Substitutions in a nanobody modelled against an HMA domain-containing protein

The target is an HMA domain-containing protein, with the sequence: METKELKFKTNINCSGCVSKVKPFLDKLEGLEAWEVDTENPDKVLSVKISQATDEEIIDTIEEVGFEAELIKE

The starting nanobody, numbered sequentially along its chain, is: QVQLVESGGGLVQAGGSLRLSCAASGLTSSIAIMAWFRRAPGKEREFVAAIEWGGDPTYYADSVKGRFTISRDHAKNTVSLQMNSLRPEDTAVYYCAATTWKYKGDYYTESQFDYWGQGTRVTVSA

Folding the sequences together gives this model.
């Protein structure tokens, strides 16, 4: 099964904020890996997915209390 | 980016112990996982141990469980591998590796790691 990368603009702006999203992202089936660049002005969340969708990623981030918007190429 | 420098390798008799260290420098705030891999003569590089940076969960290859301990020095960006009850088959060049990606699960392959040290040799004599 191949994975693909997606990127999202977010407002996840600190290490404590990353710690809050971690349990939710870790439970998301079909999300294989993720990283957040909190030093980027857009606080970019990058993901490697196999089965998950951009909507599921956004819903998960919003459930924690943050915002996410897919960055299209 | 991230630079990794291993130290602590050497010659040790079977049954002995050795402690390896890996110092990370550069943009280390983004590191998510650090790991040790090893390459025995004539073989492919294989996973030994990993530590997650945030909550410090540890993972080990079956061949080293109970004998090796990976740990982190929270005051520095340094990871150590305590190797006890060494065997001749532990003879290898040991590499420190790092990635900024938070991979899920306890299975690690070398393609998941973006930054590598130059390696430190460990020789275990009979």
């Amino acid at each position: 099964m191949e994975t693909k990368e997606l990127k999202f603009k977010t407002n996840i702006n600190c290490s404590g904020c990353v710690s809050k999203v971690k349990p939710f992202l870790d439970k998301l089936e079909g999300l294989e890996a993720w990283e957040v660049d909190t030093e980027n002005p857009d606080k970019v969340l990058s993901v490697k997915i196999s089965q998950a969708t951009d909507e599921e990623i956004i819903d998960t981030i919003e459930e924690v209390g943050f915002e996410a918007e897919l960055i299209k190429e | 980016q991230v630079q990794l420098v291993e130290s602590g390798g050497g010659l040790v008799q079977a049954g002995g112990s050795l402690r390896l260290s890996c110092a990370a420098s550069g943009l280390t705030s983004s590191i998510a996982i650090m790991a040790w891999f090893r390459r025995a003569p004539g073989k492919e590089r294989e996973f030994v141990a990993a530590i997650e940076w945030g909550g410090d969960p540890t993972y080990y290859a079956d061949s080293v469980k109970g004998r090796f301990t990976i740990s982190r020095d929270h005051a520095k960006n340094t990871v150590s591998l305590q190797m006890n009850s060494l065997r001749p088959e532990d003879t290898a060049v040991y590499y420190c590796a790092a990635t900024t990606w938070k991979y899920k699960g306890d299975y690690y392959t070398e393609s998941q790691f973006d930054y590598w040290g130059q390696g430190t040799r460990v020789t275990v004599s009979a």

All structures and effects of sequence changes described here are computed by a predictive model, not measured.

Trial 1 makes the substitution W101H in the binder's CDR3, where the tryptophan lies against target strand residues E5, A33, W34, E35, S46, V47 and K48. Predicted binding is greatly reduced relative to the parent, the best design so far. The variant cannot be placed reliably on the target, possibly because the smaller, more polar ring covers too little of this surface.

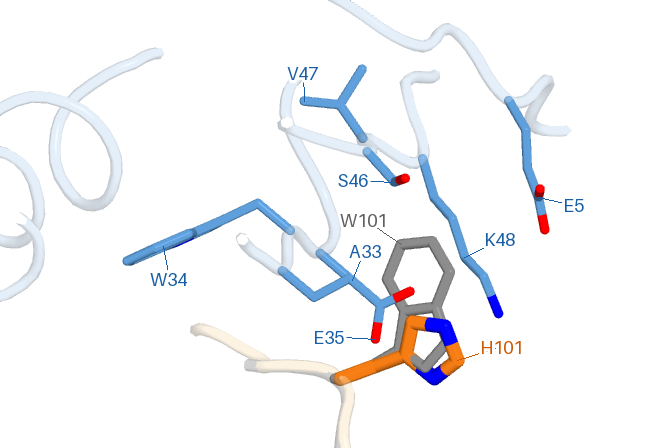
W101H is overlaid on the parent's pose, with the old side chain in gray, the new one in orange and target residues, including W34, E35 and K48, in blue. The close-ups each come from a single predicted structure, whose polar contacts are dashed; some don't hold up in repeat predictions, and the text doesn't count them.

Trial 2 introduces T100Q, replacing a CDR3 threonine that hydrogen bonds to target E35. The variant ranks worse and has no dependable pose. Glutamine can also donate a hydrogen bond, but its greater length may put the donor in an unsuitable place.

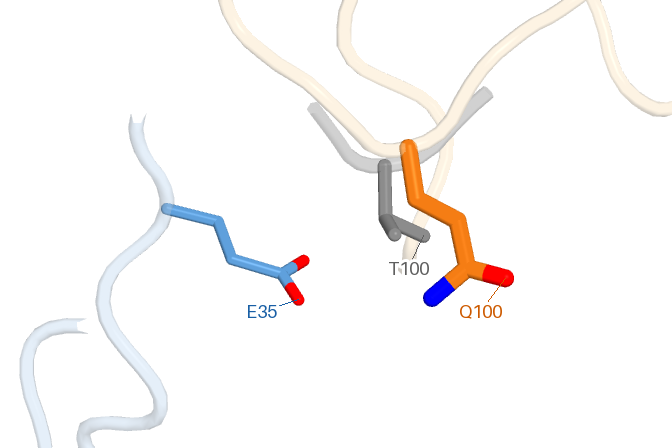
T100Q is shown beside target E35.

In trial 3, K104G removes a CDR3 side chain that hydrogen bonds to the backbone of target D26, L28 and L31 and rests against D26. The lysine's own backbone pairs with target E32. The modelled interaction gets much weaker, and the binder's placement becomes uncertain. Glycine cannot reach the carbonyls near the end of the target helix, and it may also loosen CDR3.

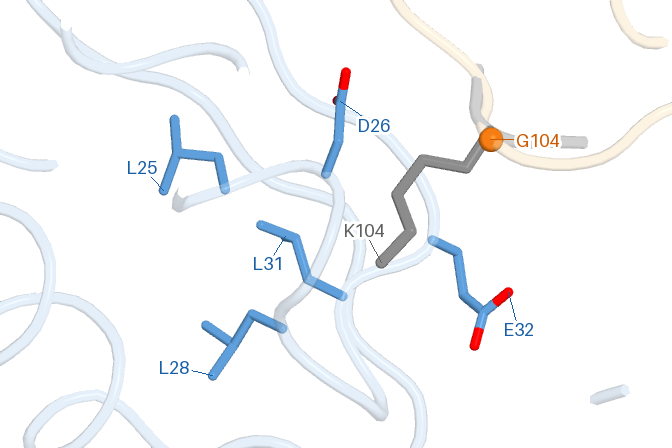
K104G is shown with target D26, L28, L31 and E32.

Trial 4 tests W101R, exchanging the indole that covers target A33 to E35 and S46 to K48 for a charged group. This is predicted to impair binding severely. No reliable pose emerges. Although arginine could in principle pair with E35, its flexible chain is probably a poor replacement for a broad, rigid ring.

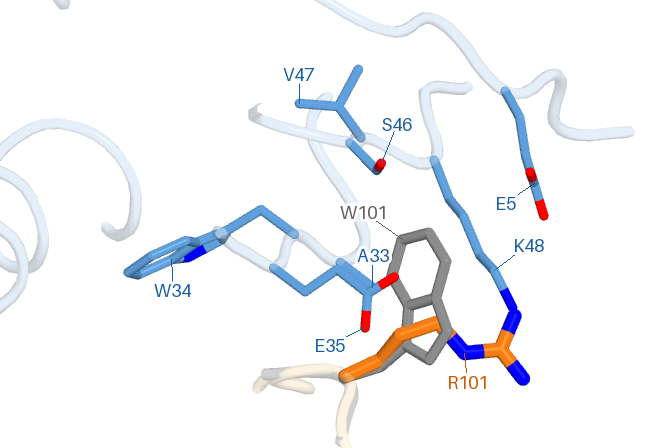
W101R is overlaid on the parent's pose near target E5, A33 to E35 and S46 to K48.

Trial 5, K104Y, puts an aromatic ring in place of the lysine that bonds to the target backbone at D26, L28 and L31. Predicted binding is reduced. The new contacts cannot be assigned, but a single hydroxyl is unlikely to satisfy a cluster of carbonyls as an ammonium group does.

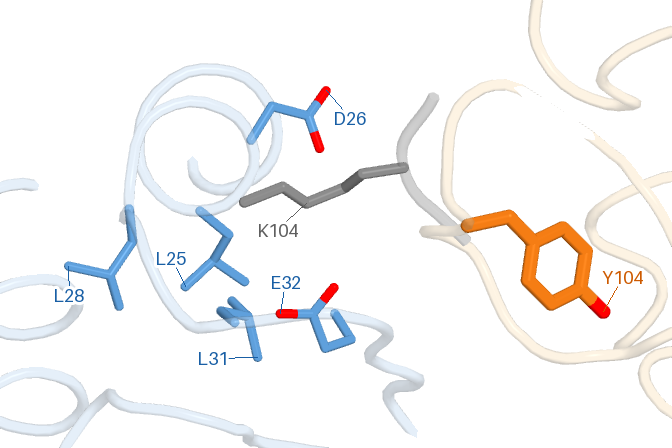
K104Y is overlaid on the parent's pose beside target D26, L28, L31 and E32.

Trial 6 combines W101L and Y103F. In the parent, W101 spans the target strands, while Y103 touches target A33 and hydrogen bonds to K48. The pair ranks far worse and yields no trustworthy pose. Leucine offers less surface and phenylalanine lacks the hydroxyl, so either loss could contribute.

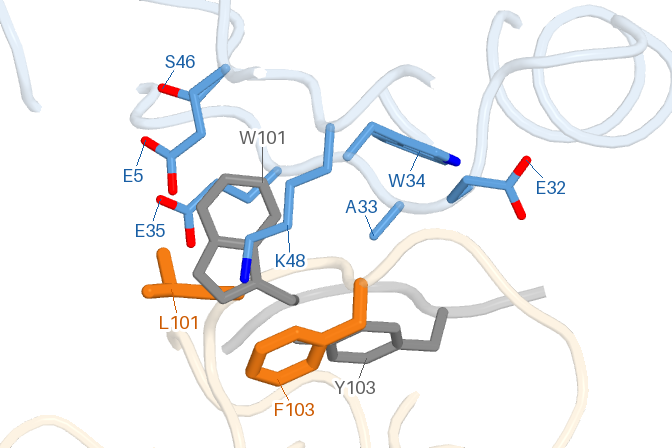
W101L and Y103F are overlaid on the parent's pose, with target residues including A33, W34 and K48.

Trial 7 pairs T100R with K104L, altering the residues that hydrogen bond to target E35 and to the backbone around target L28. The modelled interaction becomes far weaker, leaving the binding geometry unresolved. Leucine has no side-chain donor and arginine may be too long for position 100, but their effects cannot be separated.

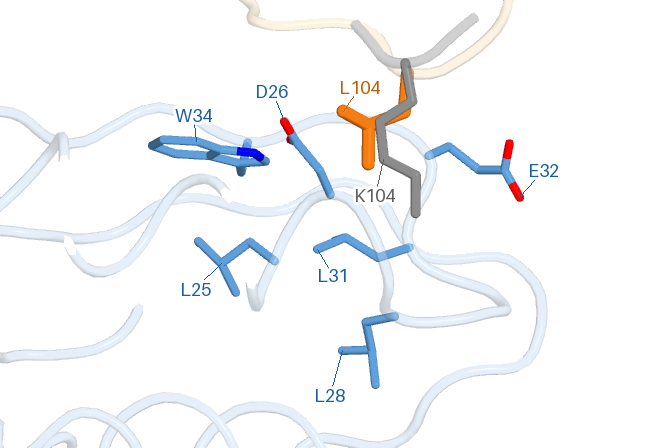
K104L is shown among target D26, L28, L31, E32 and W34.

Trial 8 makes S29N in CDR1, at a serine that only grazes target E39. Predicted binding is essentially unchanged, and the parent is retained. The asparagine makes no persistent target contact, consistent with a peripheral position that contributes little in this parent.

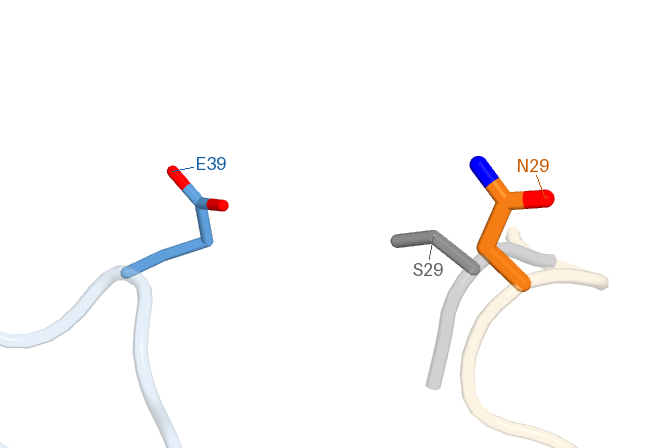
S29N is shown near target E39.

In trial 9, W101N accompanies K102L. Next to the strand-covering W101, binder K102 lies against target W34 and shares a backbone hydrogen bond with it. Together the substitutions are predicted to impair binding greatly. There is no reliable pose to interpret, though the earlier single substitutions suggest that losing the indole could be enough.

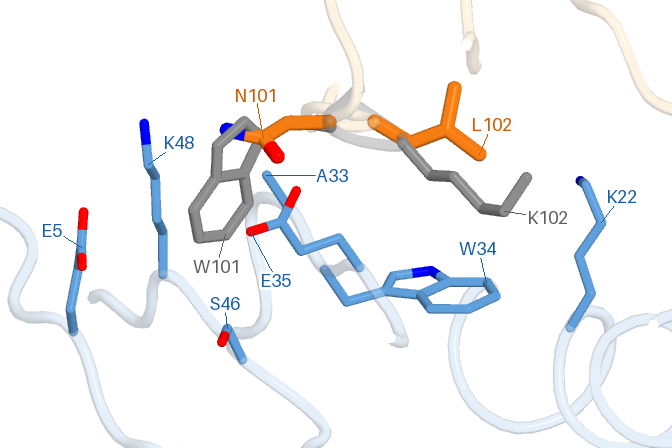
W101N and K102L are overlaid on the parent's pose, with target residues including K22, W34 and E35.

Trial 10, T100E, replaces the threonine bonded to target E35 with an acidic residue. The design ranks worse, and its position on the target is uncertain. Repulsion from E35 is plausible, but neutral glutamine also ranks worse, so the shared problem may be the loss of a short hydroxyl-bearing side chain.

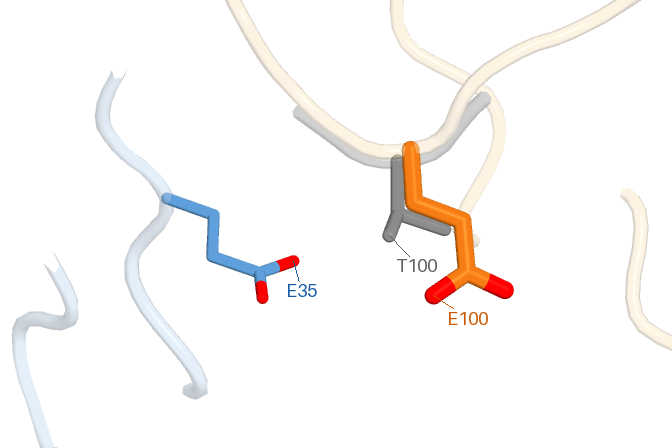
T100E is shown beside target E35.

Trial 11 introduces K102Y at the lysine that contacts target W34 through packing and a backbone hydrogen bond. Predicted binding is improved, and this variant becomes the parent. Y102 keeps both interactions and also lies against target K22. The ring probably suits the nonpolar stem of that lysine while removing a like charge from its vicinity. Elsewhere, binder S29 and W101 gain hydrogen bonds to target E39 and E35, respectively, while W101 loses contact with target E5 and Y103 loses its bond to target K48.

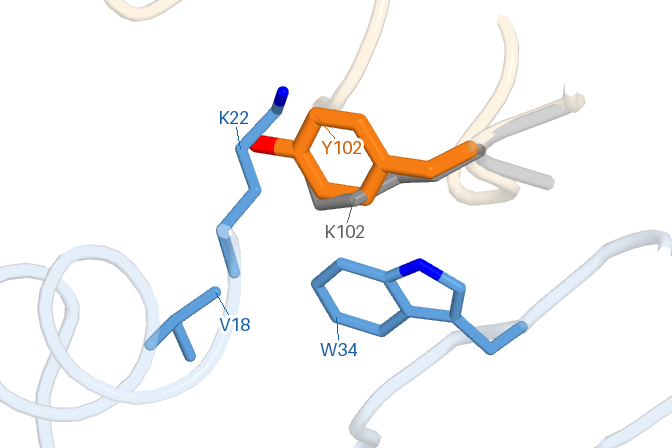
K102Y is shown with target V18, K22 and W34.

Trial 12 combines I33A in CDR1 with E52L in CDR2. Binder I33 has no consistent target contact, whereas E52 forms a salt bridge with target K22. The variant ranks about the same and is not carried forward. The new alanine likewise makes no lasting contact, and L52 only brushes K22. The salt bridge therefore seems dispensable, unless I33A offsets its loss.

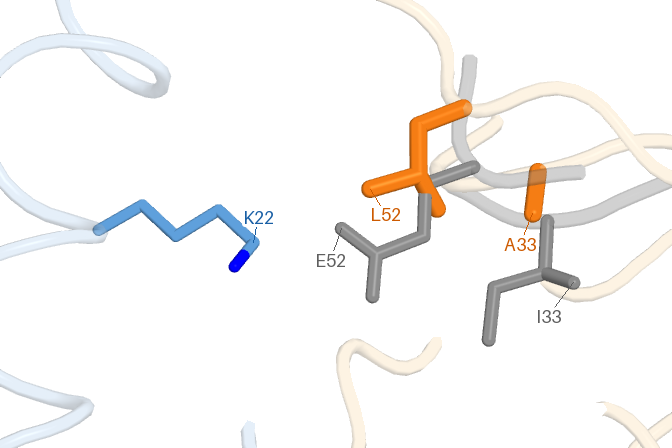
E52L and I33A are shown with target K22.

Trial 13 makes Y102L, replacing the ring that rests on target K22 and W34. The modelled interaction gets weaker. Leucine keeps the packing and backbone bond with W34 but no longer reaches K22. Binder W101 and Y103 regain their earlier contacts with target E5 and K48, apparently without compensating. Position 102 thus seems to need reach or a flat ring, beyond simply being uncharged.

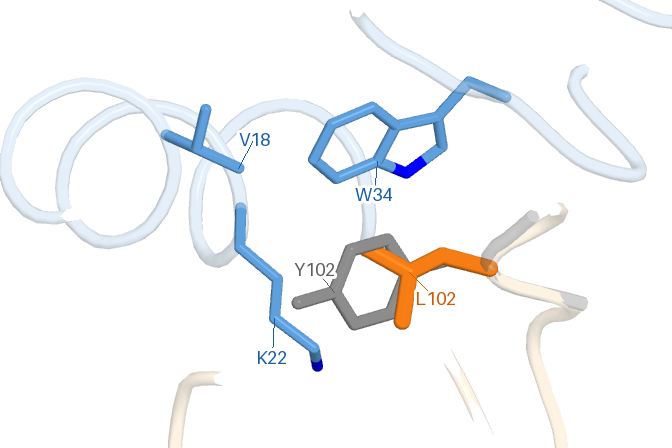
Y102L is shown with target V18, K22 and W34.

Trial 14 tests W101M, where the parent's tryptophan covers target A33 to E35 and S46 to K48 and hydrogen bonds to E35. The substitution is predicted to impair binding. Methionine still touches A33, W34, E35 and K48, but loses S46, V47 and the hydrogen bond. A narrow hydrophobic chain appears to do only part of the indole's job.

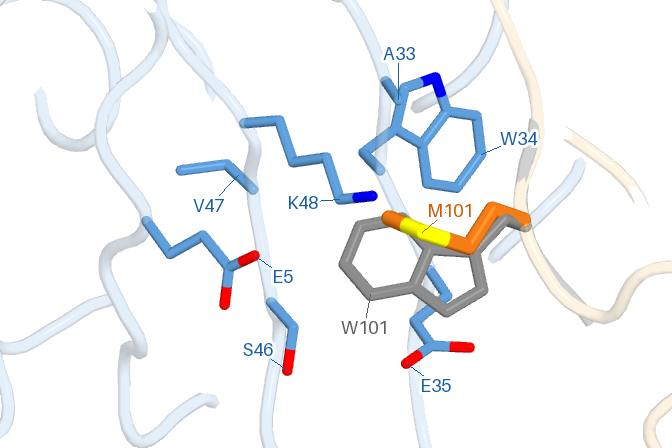
W101M is shown against target E5, A33 to E35 and S46 to K48.

Trial 15 joins S30N in CDR1 to G54F in CDR2. S30 lightly touches target V36 and T38, and G54 has no stable contact. This design ranks better and becomes the parent, carrying both substitutions along with K102Y. N30 skims target E35, V36 and D37, F54 settles against S15 in the target helix, and binder S29 gains a hydrogen bond to target T38. Added helix coverage, a small adjustment of CDR1 or both could account for the gain.

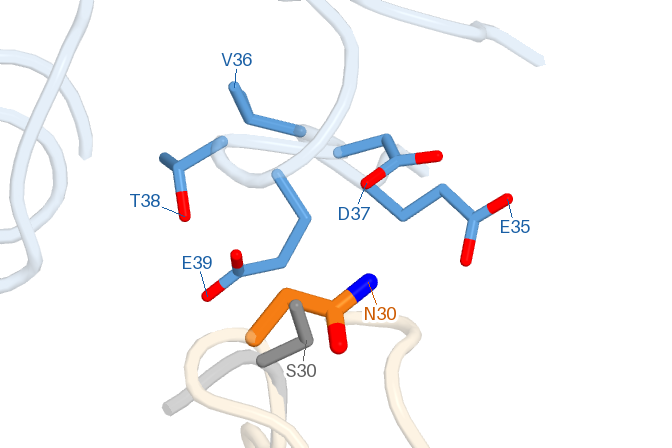
S30N is shown alongside target E35 to E39.

In trial 16, F54L changes the residue on target S15, and W101K changes the one that covers the strands and bonds to target E35. Predicted binding is sharply reduced. The binder adopts a different pose, in which L54 still meets S15 while K101 forms a salt bridge with E35 and touches target D37. Lost strand coverage is the likelier cause, although F54L is not tested alone.

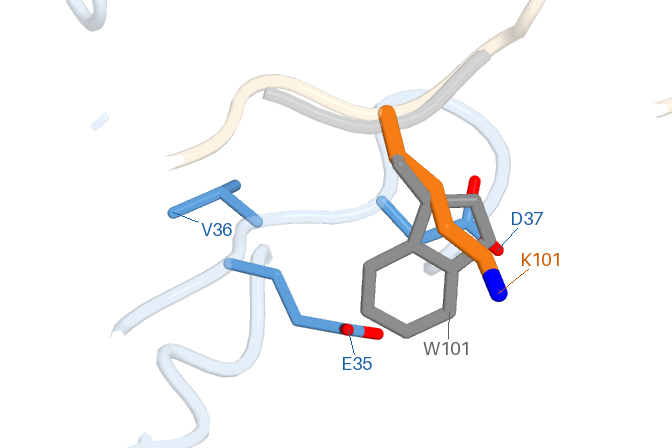
W101K is shown with target E35, V36 and D37, with the parent overlaid on the new pose.

Trial 17 makes E52Y and F54N, at CDR2 residues that respectively form a salt bridge with target K22 and lie against S15. The variant ranks worse. Y52 contacts K22 without the charge pairing, N54 only grazes S15 and S19, and binder S29 loses its bond to target T38. Since trial 12 tolerates loss of the salt bridge, poorer packing at position 54 is a plausible cause, but the bulk of Y52 may also matter.

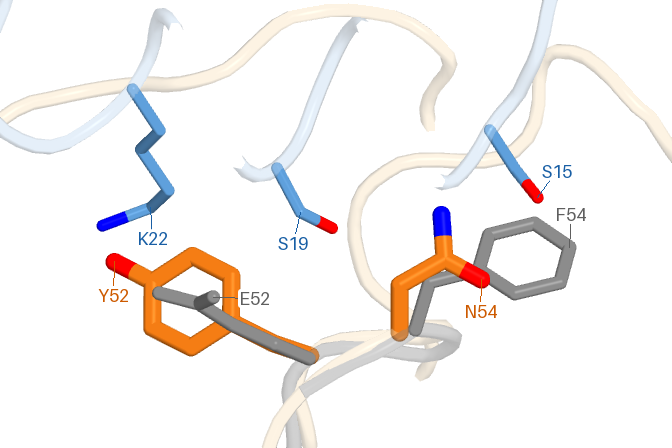
F54N and E52Y are shown with target S15, S19 and K22.

Trial 18 combines Y102M and K104R. In this parent, Y102 contacts target V18, K22 and W34, while K104 bonds to the backbone of target L28 and pairs with and rests against E32. The modelled interaction weakens. M102 retains K22 and W34 but loses V18, and R104 adds bonds to the backbone of target D26 and L31. Binder F54 gains contact with target V18 and K22, and W101 with E5, whereas the S29 bond to T38 and the E52 packing against K22 disappear. These mixed changes do not clearly explain the result.

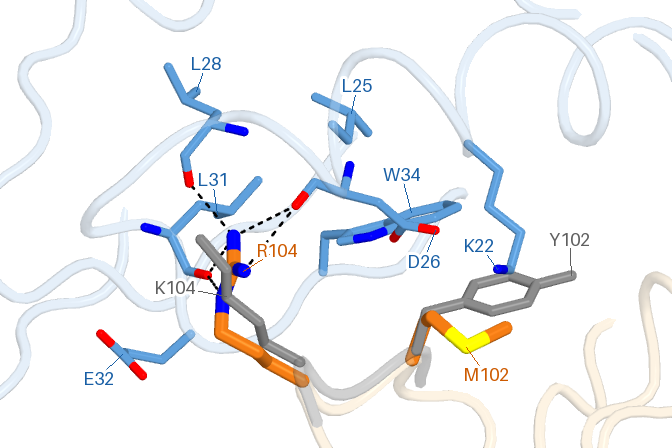
K104R and Y102M are shown with target residues including K22, D26, L28, L31 and W34.

Trial 19 applies W101H to the current parent, whose tryptophan still spans target A33 to E35 and S46 to K48 and bonds to E35. The variant ranks far worse. Histidine keeps only packing against E35, suggesting that the contacts gained elsewhere do not relieve the dependence on the larger ring.

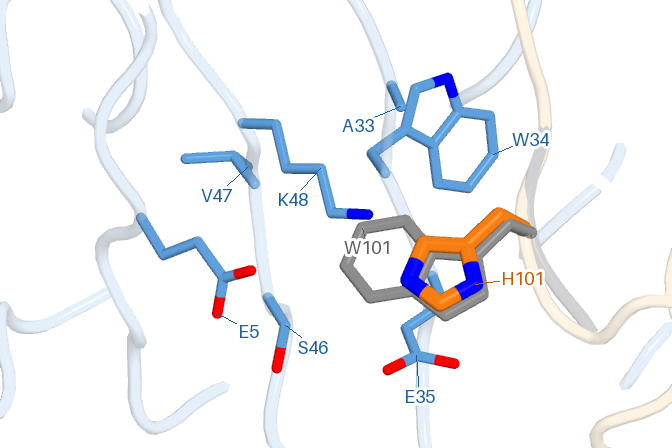
W101H is shown against target E5, A33 to E35 and S46 to K48.

The best design overall comes from trial 15 and carries S30N, G54F and K102Y. It ranks far better than the starting nanobody, and its interface is predicted with moderate confidence. Its sequence is: QVQLVESGGGLVQAGGSLRLSCAASGLTSNIAIMAWFRRAPGKEREFVAAIEWFGDPTYYADSVKGRFTISRDHAKNTVSLQMNSLRPEDTAVYYCAATTWYYKGDYYTESQFDYWGQGTRVTVSA

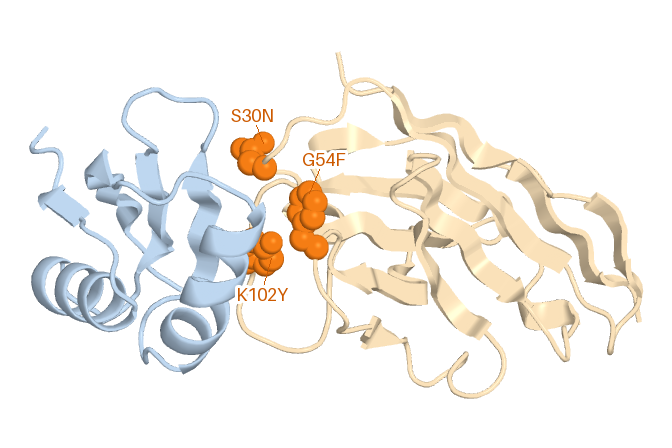
The whole final complex is shown with the target in pale blue, the binder in pale orange and the side chains that differ from the start as orange spheres.

The predictions favor a binder whose CDR3 runs along the target strand from E32 to E35, making backbone hydrogen bonds from positions 102 and 104. They favor tryptophan at 101 for broad coverage extending to target S46, V47 and K48, and tyrosine at 102 to bridge target W34 and the helix residues V18 and K22. On either side, they prefer a short donor, threonine, at 100 for target E35, and lysine at 104 for the backbone around target L28. Binder Y103 adds contact with target A33, though its importance is not isolated.

Outside CDR3, the predictions favor F54 against target S15 together with N30, while the salt bridge from binder E52 appears less important. They argue most strongly against smaller or charged replacements for W101, and also against longer polar side chains at 100, leucine or lysine at 102, and glycine or tyrosine at 104.